# Tuning a minibinder against a bacterial metallopeptidase

The surface this minibinder covered was mostly helical, with exposed leucines, isoleucines and a phenylalanine bordered by charged side chains and a proline-containing loop. It belongs to a metallopeptidase family protein from unclassified Bacillota, and the sequence may represent just one domain.

Target: MKIDEFSDYVVYVSEKEIPPILLRDLNMGIHVSPKRLEDNEEKDYYIMGEYIQDELGNQVVLYYGSFQYFLEDEPLNIWHKEIMDTIKHELIHHIEAMAGQEDLSFQEDIEVLNRKKSKQKKSRN

Starting binder, 78 residues in three helices: NGLNKKEIEEFLQKAEATQQKFFDMAKEDGASPERTKRLMLFLLKMFFDQVDALIASEEQKFEAKQKLLKKMKEILAQ

A model of the two together, with the target as the first chain:
């Protein structure tokens, strides 16, 4: 897969396959880097994507050079699956990071909803 | 102001489909049942924020939130 085709598929996935709510607060979006990024600690392991959170905001970066090295001449359906899986993996990190900033007010909202439901069950008697 | 009854139904159908898709994403990524539950609860919070922003009637807000909570519980019981 050429880098331009790769980038077009990333845009396609983000616009057509990912529910918009999962991209909430990903203010810097999903980007494609041409780099092949080797893992610092594990030799011959390559980083396919990263979730980055800093003072500028939240972004996902996919490393095209890592995909090219790993996938080589694999058919497009294999490339598409790896791109999709990488985006999904990094978005799980994004949602988990946002969830780690959650306060206790939401748990109280859930408890109120449950209490009203219990009263409805008692009224059947 | 706010969504009408048909638009609320469409919003809820899309939201419930998203809850299922996100659950499937977390499982495919190898998340534990406990981690998956925490992620699903945060997704529910994000949908509650949308309900509060999009729906004007307090009664319709409460009903929408109840449906979303029920759907999440059904998904987690799979």
């Amino acid at each position: 897969m050429k880098i331009d085709e790769f980038s077009d598929y990333v845009v396609y996935v983000s616009e057509k396959e990912i529910p918009p709510i999962l991209l909430r607060d990903l203010n810097m979006g999903i980007h494609v880097s041409p780099k092949r990024l080797e893992d610092n600690e594990e030799k011959d392991y390559y980083i396919m994507g990263e979730y980055i959170q800093d003072e500028l905001g939240n972004q996902v970066v996919l490393y095209y050079g890592s995909f090219q090295y790993f996938l080589e001449d694999e058919p497009l359906n294999i490339w598409h699956k790896e791109i999709m899986d990488t985006i999904k993996h990094e978005l799980i990190h994004h949602i988990e990071a946002m969830a780690g900033q959650e306060d206790l007010s939401f748990q109280e909202d859930i408890e109120v909803l449950n209490r009203k439901k219990s009263k409805q069950k008692k009224s059947r008697n | 102001n706010g969504l009408n009854k048909k638009e609320i139904e469409e919003f809820l159908q899309k939201a419930e489909a998203t809850q299922q898709k996100f659950f499937d994403m977390a499982k495919e990524d190898g998340a534990s049942p406990e981690r998956t539950k925490r992620l699903m609860l945060f997704l529910l919070k994000m949908f509650f924020d949308q309900v509060d922003a999009l729906i004007a009637s307090e009664e319709q807000k409460f009903e929408a939130k109840q449906k979303l909570l029920k759907k999440m519980k059904e998904i987690l019981a799979q």

Every structure and binding effect here came from a prediction model, so treat them as plausible estimates rather than measurements. Each trial made one substitution in the binder and was compared with the current lead, the best design up to that point.

## Trial 1: F48Y

F48, on the binder's second helix, lay against the target's F106, I110 and L113. Tyrosine here was predicted to impair binding. Y48 held no lasting contact with the target, and the binder shifted position. The added hydroxyl probably suited this oily patch poorly.

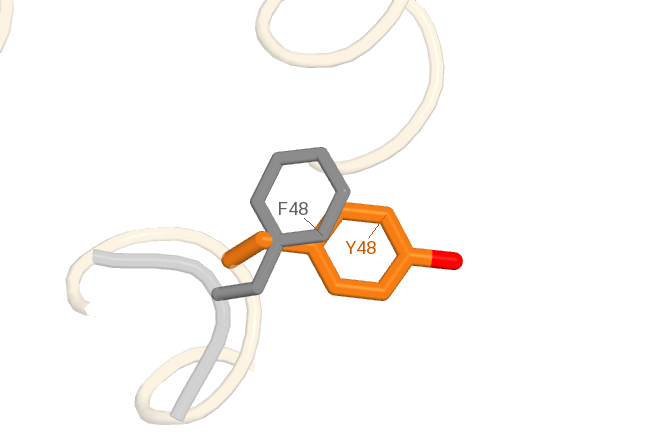
F48Y, with the old side chain in gray and the new in orange; target residues, blue in these close-ups, are too distant to appear. Throughout, dashed lines are the polar contacts of just the one model drawn; a bond that most other predictions lack is treated as absent in the text.

## Trial 2: A26L

On the first helix, A26 only grazed the target's I92. Predicted affinity rose with leucine, and this design became the current lead. L26 nestled against I92, likely filling space that alanine was too short to reach. The gain came even though a few hydrophobic contacts elsewhere dropped away.

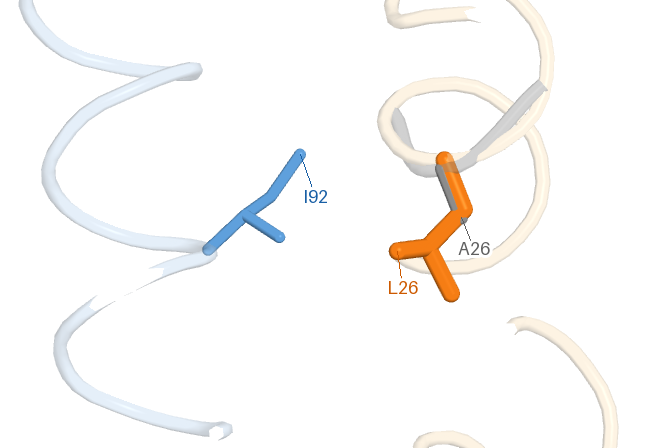
A26L beside the target's I92.

## Trial 3: Q50L

Q50, on the second helix, rested against the target's I21. Swapping in leucine left predicted affinity about level, so the current lead stood. L50 hardly reached I21, which suggests that extra hydrophobicity offers little without a close partner.

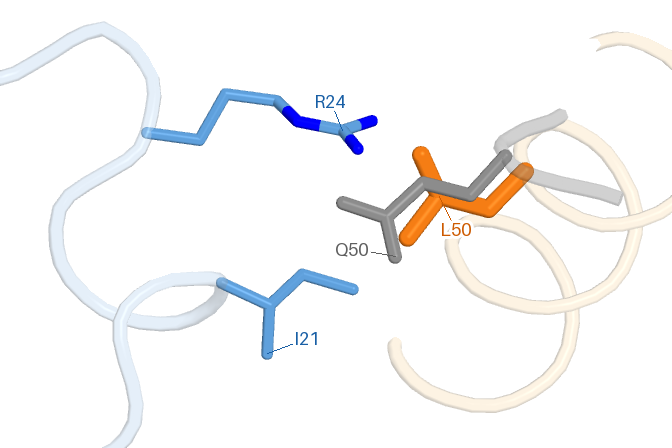
Q50L with the target's I21 and R24.

## Trial 4: D24Q

The binder's D24 sat on the first helix with no persistent target contact. Glutamine made no real difference to predicted binding and was not kept. Q24 stayed clear of the target too, so the charge here apparently mattered little.

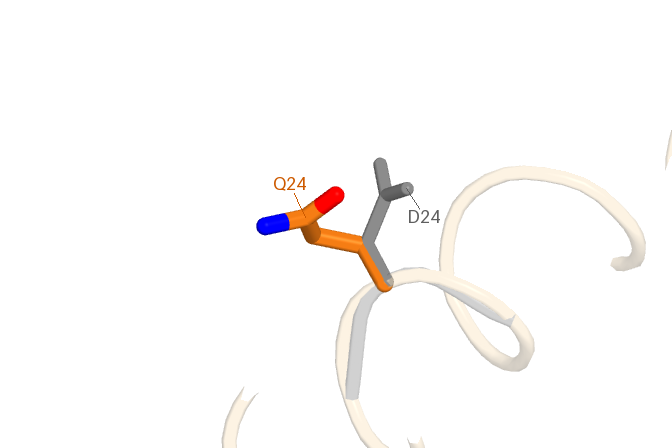
D24Q, with no target residue near enough to draw.

## Trial 5: F22Y

The binder's F22, on the first helix, touched the target's L22 and I95. With tyrosine, predicted affinity fell sharply. Y22 kept the same partners, so its contacts alone did not explain the drop. One possibility is that the hydroxyl was buried among hydrophobic side chains with nothing to hydrogen-bond to.

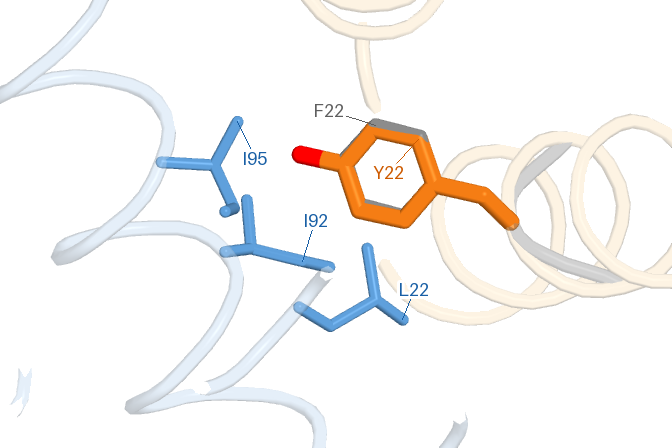
F22Y among the target's L22, I92 and I95.

## Trial 6: F47V

F47, on the second helix, leaned on the target's I21. Shrinking it to valine was predicted to leave binding essentially unchanged, and phenylalanine stayed. V47 merely brushed I21. The ring's contact may have been dispensable because the binder's L43 and M46 also covered that residue.

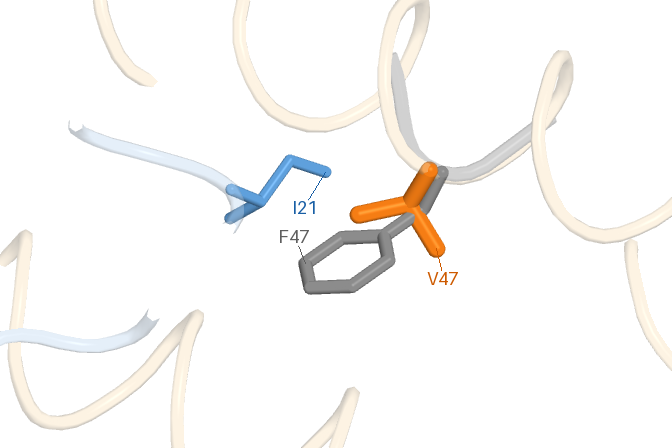
F47V next to the target's I21.

## Trial 7: L39K

L39, on the second helix, lay against the target's E96. Lysine was predicted to impair binding severely. K39 formed a salt bridge with E96 and touched the target's I92, but the binder moved on the surface. A long, charged side chain may have fitted this partly hydrophobic spot too poorly for the salt bridge to compensate.

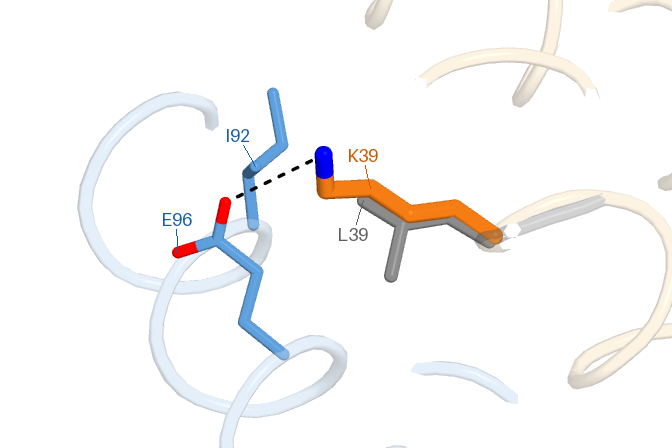
L39K with the target's I92 and E96.

## Trial 8: D29I

From the first helix, D29 hydrogen-bonded to the target's H89 and pressed against both H89 and I92. Predicted affinity fell steeply when isoleucine replaced it. I29 retained the I92 contact but lost H89 altogether. Isoleucine's side chain cannot hydrogen-bond, so the loss of that polar anchor was the likely cause.

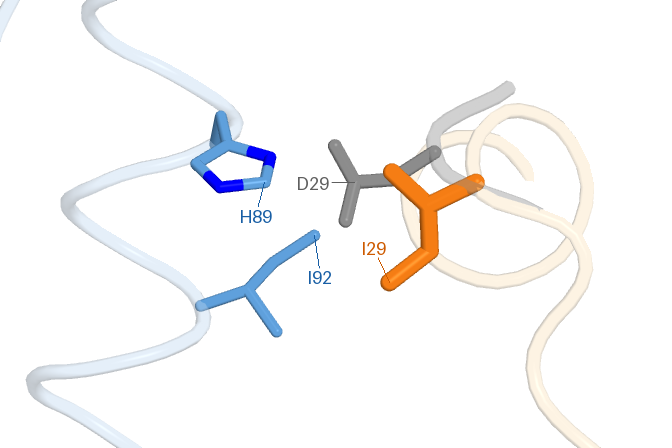
D29I near the target's H89 and I92.

## Trial 9: K21Q

The binder's K21, on the first helix, touched the target's P19 and engaged E17 through a salt bridge and a hydrogen bond to its backbone. Predicted affinity held roughly steady with glutamine, which was not carried forward. Q21 preserved the hydrogen bond and the P19 contact, implying that the missing salt bridge had contributed little.

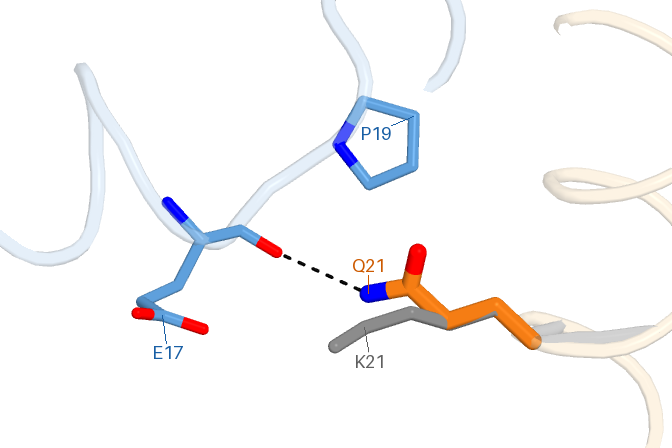
K21Q alongside the target's E17 and P19.

## Trial 10: L39F

This trial returned to L39, the leucine beside the target's E96, and put in phenylalanine. The result was a large fall in predicted affinity. F39 touched the target's I95 as well as E96, but salt bridges elsewhere disappeared, including those from the binder's E28 and R38 to the target's K88 and E96. Taken with L39K, this suggested a site that fits leucine and copes badly with longer or bulkier side chains.

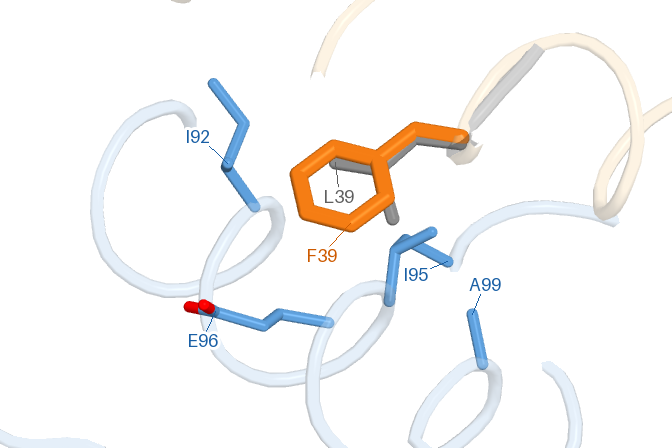
L39F amid the target's I92, I95, E96 and A99.

## Trial 11: E28P

E28, on the first helix, formed a salt bridge with the target's K88. Proline in its place was predicted to impair binding. P28 had no stable target contact, and the neighboring D29 lost its packing against the target's H89. Proline both removes the charge and tends to distort helices, and either could have been responsible.

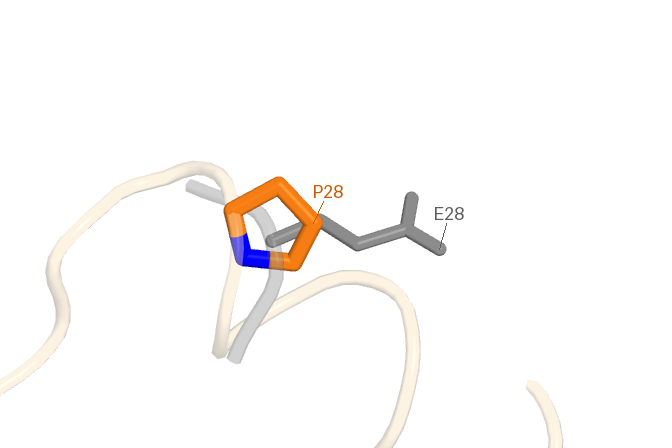
E28P, with no target residue within drawing range.

## Trial 12: K21Y

Tyrosine was next tried at the binder's K21, which still touched the target's P19 and made polar links to E17. The substitution was predicted to improve binding and joined A26L in the current lead. Y21 gave up E17 but lay against the target's P19, L22 and K88. Its broad ring probably gained more from this packing than the exposed polar links had been worth.

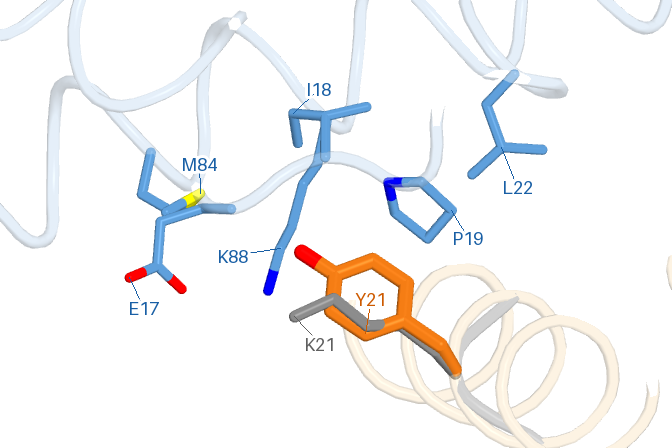
K21Y with the target's E17, I18, P19, L22, M84 and K88.

## Trial 13: F62E

On the third helix, F62 rested on the target's L113 and K116. Glutamate raised predicted affinity and was carried into the current lead. E62 traded the packing for a salt bridge with K116. At this edge of the interface, a complementary charge seemed to serve better than a hydrophobic ring.

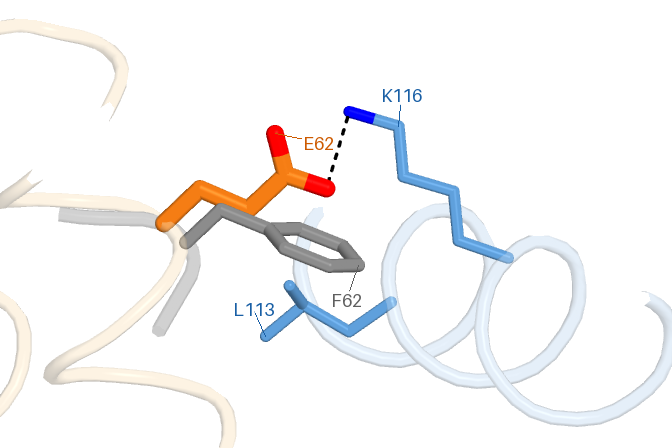
F62E by the target's L113 and K116.

## Trial 14: K45A

K45, on the second helix, touched the target's F106. Trimming it to alanine had little effect on predicted binding, and the current lead kept its lysine. A45 still reached F106, so the part of the side chain nearest the backbone was apparently enough.

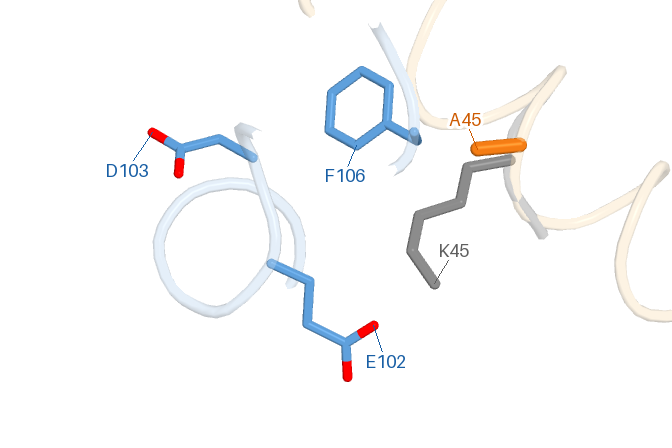
K45A with the target's E102, D103 and F106.

## Trial 15: F48L

The binder's F48 still spanned the target's F106, I110 and L113. With leucine, predicted affinity stayed about the same, and the substitution was not adopted. L48 touched only L113, while the binder's L41 and L44 picked up the target's I110 and its F42 met the target's F106. Those neighbors may have made up for the smaller side chain. Together with F48Y, this hinted that staying nonpolar mattered more here than keeping a ring.

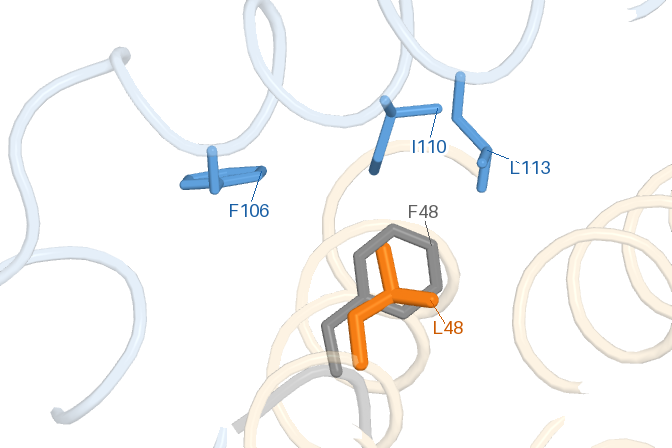
F48L facing the target's F106, I110 and L113.

## Trial 16: R35M

R35, on the second helix, made a salt bridge with the target's E96. Methionine was predicted to impair binding greatly. M35 scarcely touched E96 and, being uncharged, could not replace the salt bridge, which probably accounted for the loss.

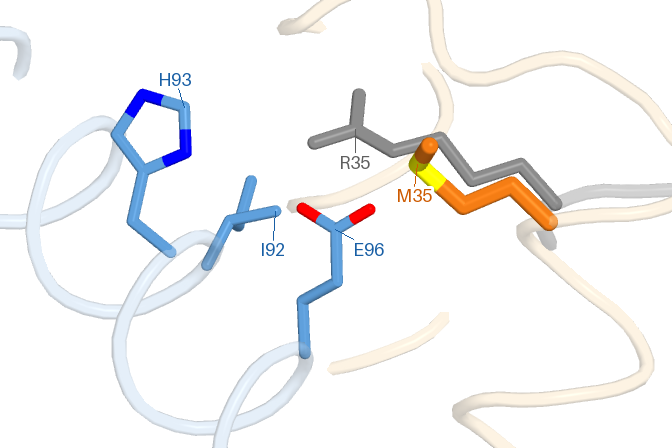
R35M near the target's I92, H93 and E96.

## What this target wants from a binder

The best design combined A26L, K21Y and F62E, and its predicted affinity was far above that of the starting binder.

Final binder: NGLNKKEIEEFLQKAEATQQYFFDMLKEDGASPERTKRLMLFLLKMFFDQVDALIASEEQKEEAKQKLLKKMKEILAQ

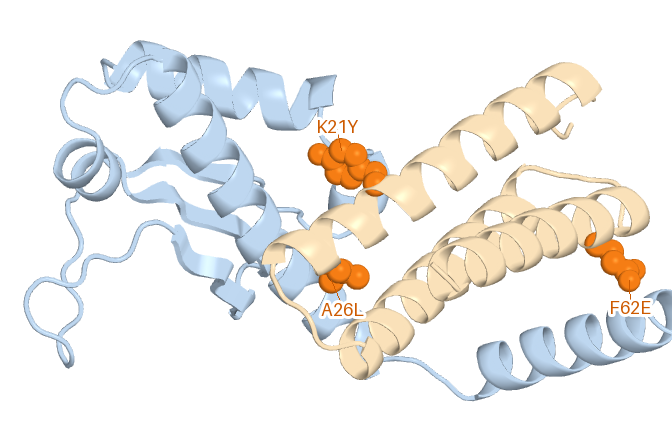
The final complex, with the target in pale blue, the binder in pale orange and the substituted side chains as orange spheres.

The predictions favored a well-fitted hydrophobic center. On the binder, that meant phenylalanine at 22 against the target's L22 and I95, leucine at 26 against its I92, and leucine at 39 beside its E96. Binder position 21 did best with a tyrosine lying across the target's P19, L22 and K88. Position 48 accepted either phenylalanine or leucine at the patch formed by the target's F106, I110 and L113.

Around that center, the predictions favored specific polar partners: the binder's D29 for the target's H89, R35 for its E96, E62 for its K116 and probably E28 for its K88. Binder positions 24, 45, 47 and 50 tolerated the one substitution tried at each, without gaining from it.

The changes to avoid, by these predictions, were a hydroxyl on the binder's ring at 22 or 48, lysine or phenylalanine at 39, proline at 28, and hydrophobic replacements for D29 or R35. A new salt bridge was no guarantee of higher predicted affinity, and seemed to help only where the side chain also suited its surroundings.